A small helical binder for an archaeal tRNA methyltransferase

The surface this binder covers is a mostly basic patch of an archaeal tRNA (cytidine(56)-2'-O)-methyltransferase, formed by a loop, the helix that follows it and a few neighbouring side chains. All structures and binding outcomes here come from computation, and none is a measurement.

Target: MMRRESHDLNRVECQVLRLGHRLERDKRVTMHVFLTARALSASGVIYSGERDEDLERRFQAVLDQWGGPLEVKYEKNWMRVIENWKKRGIVCHMTMYGINVDTCLEKIPKDKDILVVVGSQKMPKEVFQLADFNIAVGNQPHSEVAALAIFLDRLFEGSGLKKEFENAKIRVIPQERGKKTIRQY

Starting binder: SFFEEYLSEFERLAAAGDLKAMRKFAREFNTALMDYLEELGGSEEYDEAEAGVDYLLDAIDEFFDQYE

Predicted starting complex, target first:
Amino acid sequence: MMRRESHDLNRVECQVLRLGHRLERDKRVTMHVFLTARALSASGVIYSGERDEDLERRFQAVLDQWGGPLEVKYEKNWMRVIENWKKRGIVCHMTMYGINVDTCLEKIPKDKDILVVVGSQKMPKEVFQLADFNIAVGNQPHSEVAALAIFLDRLFEGSGLKKEFENAKIRVIPQERGKKTIRQY
Amino acid sequence: SFFEEYLSEFERLAAAGDLKAMRKFAREFNTALMDYLEELGGSEEYDEAEAGVDYLLDAIDEFFDQYE
């Protein structure tokens, strides 16, 4: 599958892989992973598990209204995704059992593409062995979305939160109190 | 209401212990909740609706955890 921009071949990118999507349990959490990846400037999201074309269409509708280049891709064979990534980049698995994020970030090469792997507590045990880093955003139970958000924010040193998306039809106008949006183009 | 209807059906299926029907129900609920919350986005009812959805998702998770 082609990337959105051809010149990304010379830029460090960060993609997110969510494992284990279940049609009966995960539609909402997987959408939140997509939205978080977009909002915090990941370059793409891949998901595995059960294919959910409805979820893909719903996310595309978000992109159509709110903008951004991020694409979602389904890959049945998550192990192959990780193995191929390791050939040229770094795999970071988000898990409460890992080494604290600050320690890991000091060791992660800054000139390599990064794949961030998230998923439910029932992650395949092989992910621990395949990852280059098993990373805890705190060694406490909480959500994969929270772990992803904090990791991405620290990886990008806050710059992801400042991103504005070209081609957005809706934009939030920040308010001290209340809600305001405007529609553009 | 949306929550009352789905909660009632969940409780019926949970009492029956019908795993196959519960899987089908849960898939349908996961899709329907997306439409429901999208319709309520920005409304005063959204937070209460979201809490109800999260309660039922937790209940569904607890049901399936018995079989894993």

On the target, the loop carries Leu23, Glu24 and Arg25, and the helix carries Lys27, Arg28 and Met31, with Arg58 and Lys122 nearby. The binder meets them with its second and third helices. Each mutant is compared with the baseline, the best design so far, which at first is the starting binder. Mutations are always in the binder.

The first mutant changes Leu33 to Tyr, Asp65 to Gly and Glu68 to Ser. It is predicted to bind far worse. In the baseline, Leu33 rests against target Arg28, while Asp65 and the terminal Glu68 form salt bridges to target Arg25, with Glu68 also reaching Lys122. Removing these charges probably costs attraction, and glycine tends to loosen a helix. The mutant has no reliable placement on the target, so its new contacts are unknown.

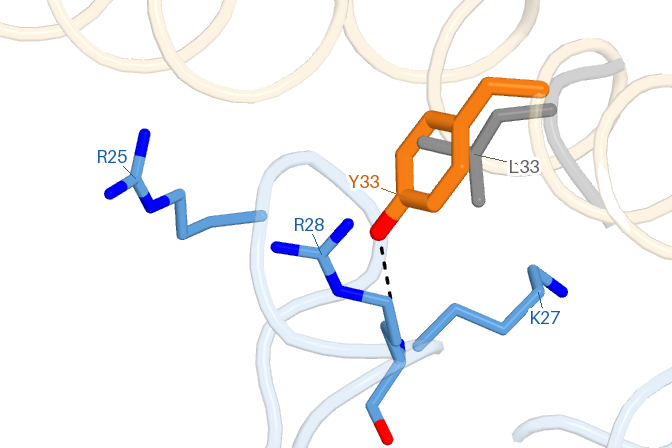
Leu33 to Tyr beside target Arg25, Lys27 and Arg28, with the old side chain gray, the new one orange and target residues blue. Each close-up shows one of several predicted models, with close polar atoms joined by dashes; the discussion ignores those that don't recur across predictions.

With Thr31 to Ser, Leu37 to Val and Glu38 to Phe, computed binding goes down sharply. On the second helix, Thr31 hydrogen-bonds to target Lys27, Leu37 grazes Arg28, and Glu38 pairs with Arg58. Serine keeps a hydroxyl, but phenylalanine cannot form a salt bridge, making it a plausible culprit. As before, the binder finds no dependable position.

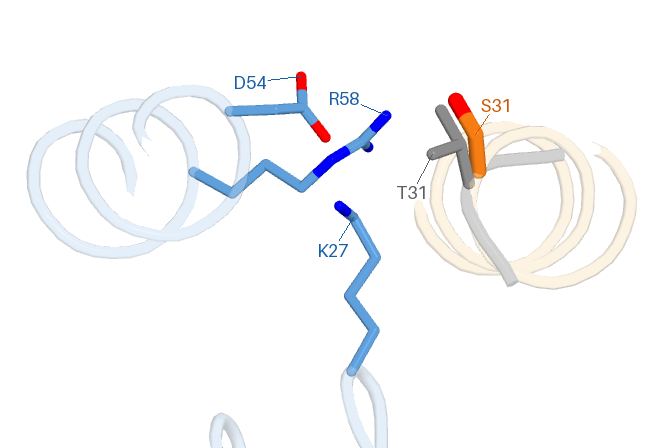
Thr31 to Ser, overlaid on the baseline pose, with target Lys27, Asp54 and Arg58.

Next come Ala26 to Glu, Arg27 to Lys and Asp54 to Glu, and the predicted effect is strongly negative. Binder Ala26 and Arg27 lie against target Glu24, so a glutamate at 26 would put like charges together. The other mutations keep their charge but alter shape, at the Arg27 contact with target Leu23 and at the salt bridge from binder Asp54 to Arg28. Without a trustworthy pose, these explanations remain inferences.

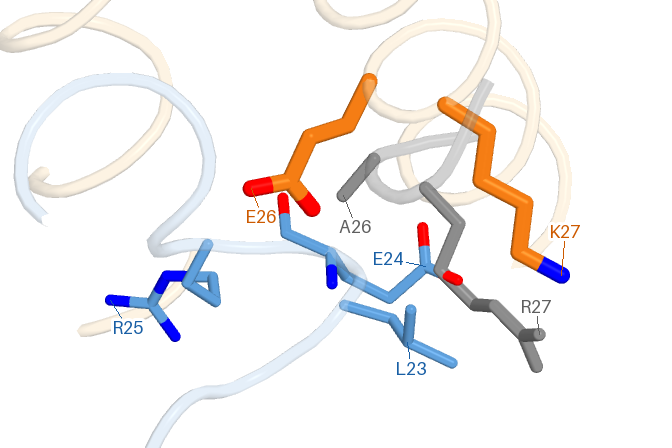
Arg27 to Lys and Ala26 to Glu near target Leu23, Glu24 and Arg25.

Combining Asn30 to Glu, Thr31 to Trp and Met34 to Asp makes the modelled interaction much weaker. Asn30 sits at the centre of the interface, hydrogen-bonding to the backbone of target Glu24 and Lys27. Glutamate lacks its side-chain hydrogen-bond donor. Aspartate cannot copy the way Met34 lies across target Lys27, Met31 and Arg58, and tryptophan may crowd the Thr31 site. No clear binding mode emerges.

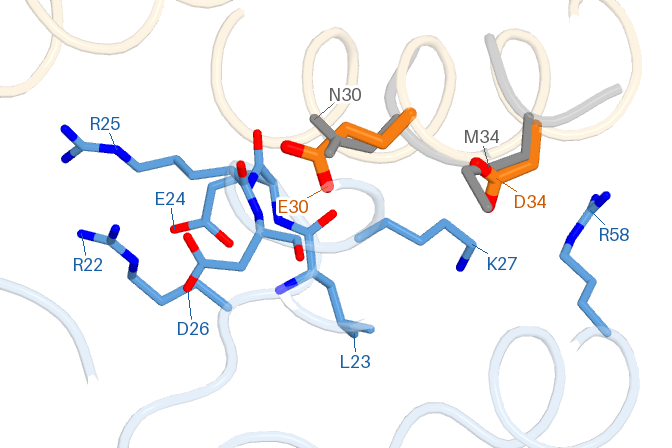
Asn30 to Glu and Met34 to Asp, overlaid on the baseline pose, with target residues Arg22 through Lys27 and Arg58.

The mutant with Ala26 to Leu, Gly42 to Lys and Asp65 to Ser comes out far behind in the prediction. Leucine, like the earlier glutamate, may be too large where Ala26 meets target Glu24. Gly42, in a loop, only brushes target Lys179, and lysine there could repel it. Serine gives up the charge that pairs with Arg25. The placement is again too uncertain to show new contacts.

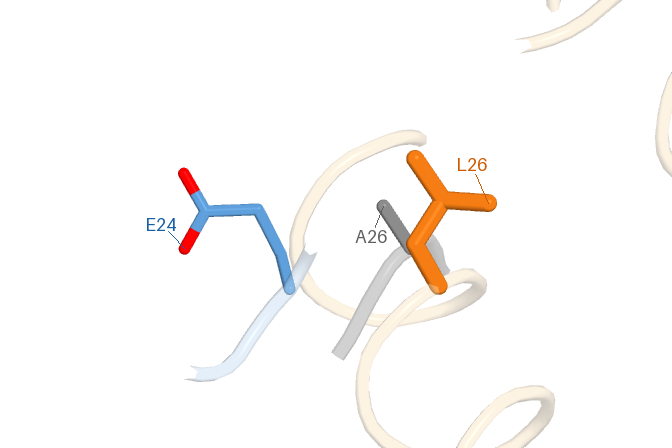
Ala26 to Leu next to target Glu24.

For Arg27 to Asn, Thr31 to Gln and Asp35 to Tyr, computed binding drops steeply. Asparagine is probably too short to cover target Leu23 and Glu24 as arginine does, and glutamine changes the reach toward Lys27. Tyrosine removes the charge by which Asp35 holds target Arg58. The complex has no settled geometry in which to check these ideas.

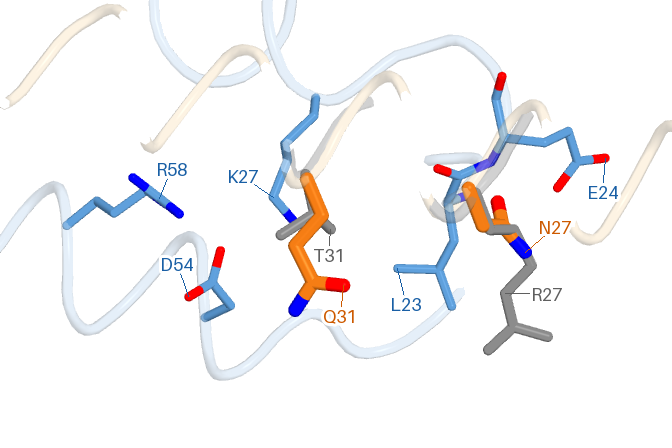
Arg27 to Asn and Thr31 to Gln, overlaid on the baseline pose, with target Leu23, Glu24, Lys27, Asp54 and Arg58.

At the end of the third helix, Asp61 to Asn, Phe64 to Ala and Glu68 to Asp have a large negative predicted effect. All the original side chains touch target Arg25. Asparagine neutralizes the Asp61 salt bridge, alanine removes the ring that lies on Glu24 and Arg25, and aspartate shortens the reach of the terminal acid. Eroding the surroundings of this arginine may be why no convincing pose remains.

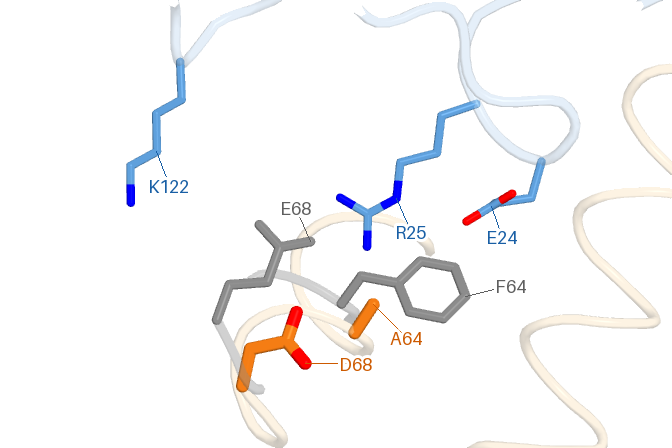
Glu68 to Asp and Phe64 to Ala with target Glu24, Arg25 and Lys122.

A design with Arg23 to Phe, Leu37 to Phe and Leu57 to Ile is predicted to bind much worse. Binder Arg23 only skims target Glu24, and the leucines only skim Arg28. Such light contacts do not explain the result or the lack of a reliable pose. The mutations might instead disturb how the binder's own helices fit together.

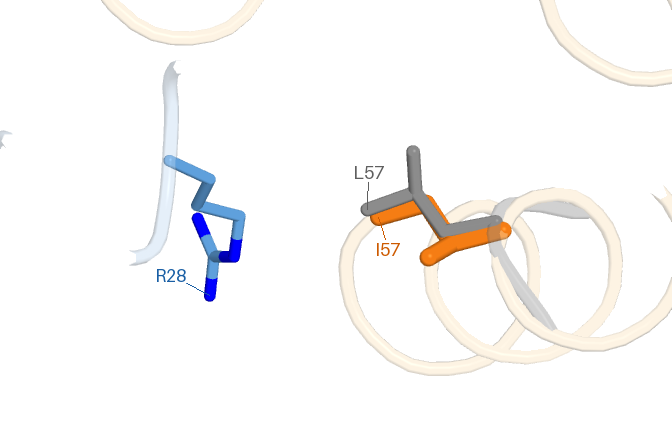
Leu57 to Ile, overlaid on the baseline pose, beside target Arg28.

With Thr31 to Ile, Phe64 to Tyr and Glu68 to Asp, the modelled interaction gets far weaker. Here the new contacts can be read. Ile31 loses the hydrogen bond to target Lys27 and makes only glancing contact. Tyr64 has no lasting contact where phenylalanine lay on Glu24 and Arg25, and Asp68 trades its salt bridges for a faint touch on Lys122. Unmutated Asp65 also lets go of Arg25. A new hydrogen bond from the Gly42 backbone to target Lys179 evidently does not compensate.

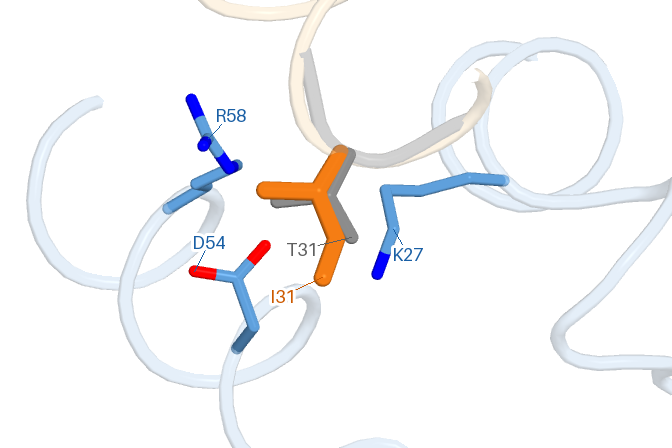
Thr31 to Ile with target Lys27, Asp54 and Arg58.

Changing Arg27 to His, Thr31 to Gln and Asp61 to Gln puts the design well behind in the prediction. Histidine may fit target Leu23 and Glu24 less well than the long, positive arginine. Glutamine again replaces the hydroxyl facing Lys27, and at 61 it offers Arg25 no charge. No firm placement is found.

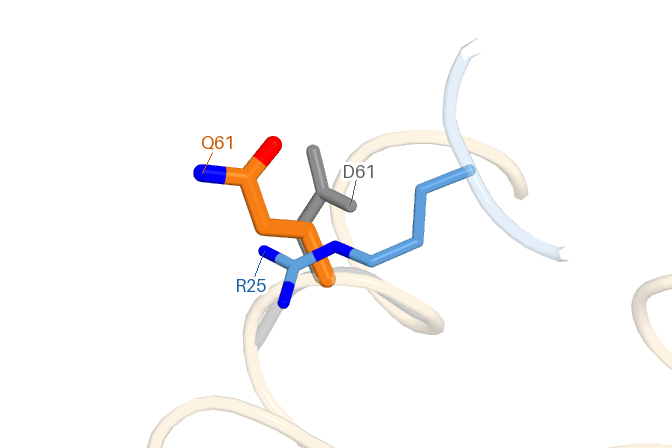
Asp61 to Gln, overlaid on the baseline pose, beside target Arg25.

Under Tyr6 to Lys, Asn30 to Leu and Asp61 to Ser, computed binding falls a long way, and the pose is uncertain. Tyr6, on the first helix, has no regular contact with the target, so any effect there is probably indirect. Leucine's side chain cannot hydrogen-bond to the target backbone as Asn30 does, and serine is another neutral replacement facing Arg25.

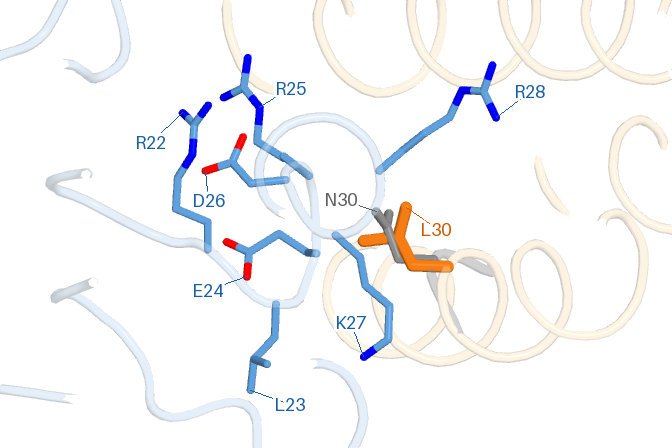
Asn30 to Leu, overlaid on the baseline pose, with target residues Arg22 through Arg28.

The mutant with Tyr36 to Glu, Gly41 to Gln and Tyr67 to Asn is predicted to bind better. It becomes the baseline, and all its mutations carry forward. These positions, in the second helix, the following loop and the third helix, make no sustained target contact before or after. Binder Glu68 even loses its salt bridge to Arg25 and sits near the like-charged target Glu24. The contacts do not explain the gain, though added negative charge might suit this basic patch.

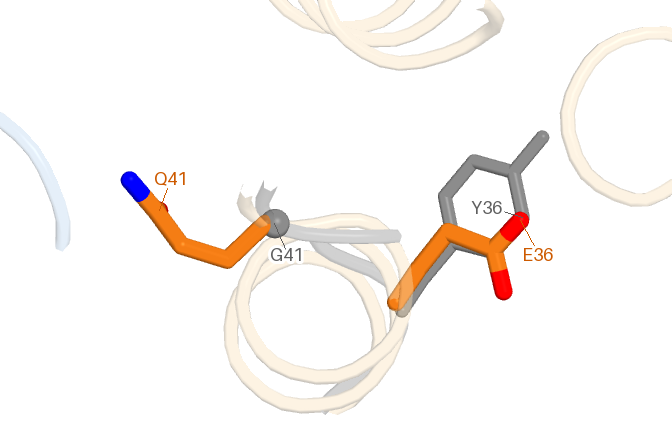
Tyr36 to Glu and Gly41 to Gln, with no target residue close enough to draw.

On that baseline, Asn30 to Gln, Asp47 to Ala and Phe63 to Trp come out ahead in the prediction, and all are kept. Gln30 preserves the hydrogen bonds to the backbone of target Glu24 and Lys27. Unlike glutamate or leucine, it retains an amide, which is probably what this site needs. Positions 47 and 63 stay clear of the target. Binder Glu68 regains Arg25 and escapes Glu24, while binder Arg27 loses a salt bridge to target Glu50. No single mutation can be given the credit.

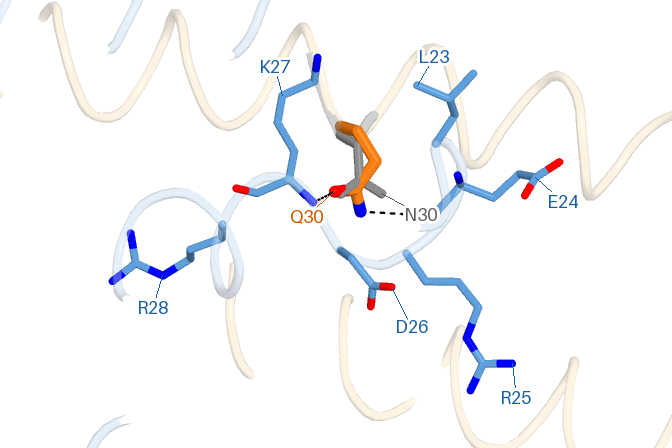
Asn30 to Gln with target residues Leu23 through Arg28.

From this new baseline, Thr31 to Ser, Trp63 to Phe and Phe64 to Leu make the modelled interaction much weaker, with no dependable pose. Thr31 now only grazes the target, and position 63 reverts to its original residue. Suspicion therefore falls on Leu64, which lacks the flat ring that lies on target Glu24 and Arg25, although its effect is not isolated.

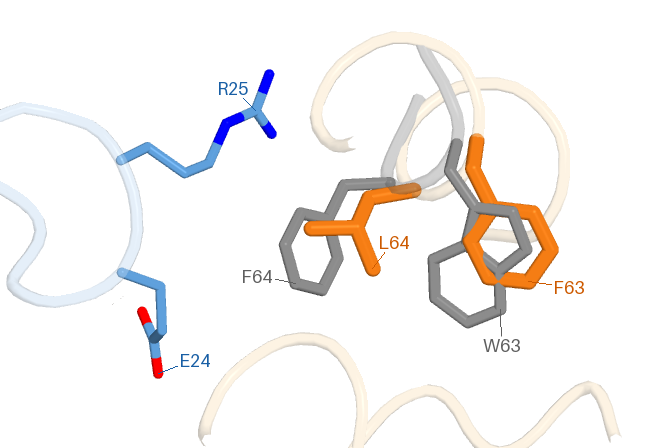
Phe64 to Leu and Trp63 to Phe, overlaid on the baseline pose, with target Glu24 and Arg25.

For Glu38 to Arg, Tyr46 to Trp and Phe64 to Met, the predicted effect is heavily negative. Arginine would face target Arg58 with a like charge where glutamate formed a salt bridge. Tyr46 has only a marginal contact with Arg28, and flexible methionine may be a poor stand-in for the Phe64 ring. The binder's position is unresolved, and the baseline stands.

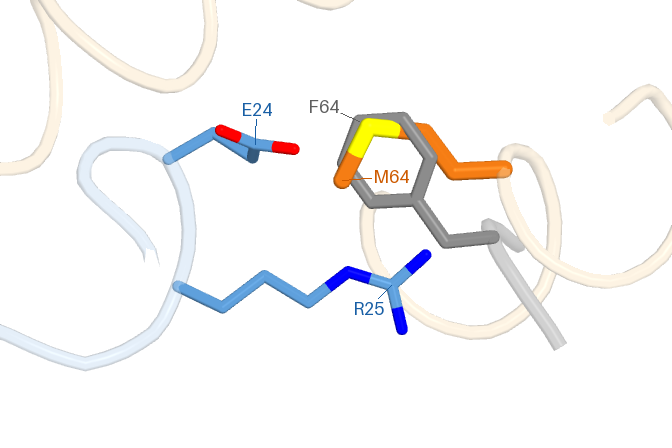
Phe64 to Met with target Glu24 and Arg25.

The best design overall carries Gln30, Glu36, Gln41, Ala47, Trp63 and Asn67. It is predicted to bind far better than the starting binder, with a confidently modelled interface.

Final binder: SFFEEYLSEFERLAAAGDLKAMRKFAREFQTALMDELEELQGSEEYAEAEAGVDYLLDAIDEWFDQNE

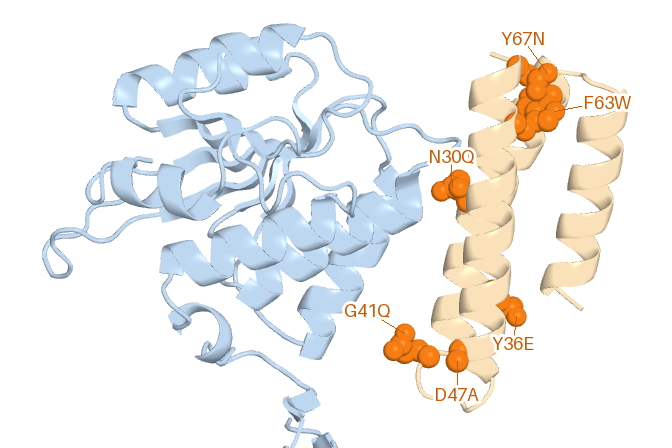
The final complex, with the target pale blue, the binder pale orange and the side chains that differ from the start as orange spheres.

For this target, the predictions favor acidic binder side chains facing its arginines: Asp35 and Glu38 for Arg58, Glu50 and Asp54 for Arg28, and Asp61, Asp65 and Glu68 for Arg25, with Asp65 also reaching Lys122. At the centre they favor an amide at binder position 30 to hydrogen-bond with the target backbone. Around it, they favor a small Ala26 and a long Arg27 against Glu24, nonpolar Leu33 and Met34 on the target helix, and phenylalanine at 64, where even tyrosine loses contact in its mutant.

The predictions argue against neutralizing or reversing those acids, enlarging position 26, removing the amide at 30 or replacing Phe64. Because mutations always come in groups, these preferences are inferred from patterns, and the predicted gains come from mutants that keep the central contacts while mostly changing residues away from the interface.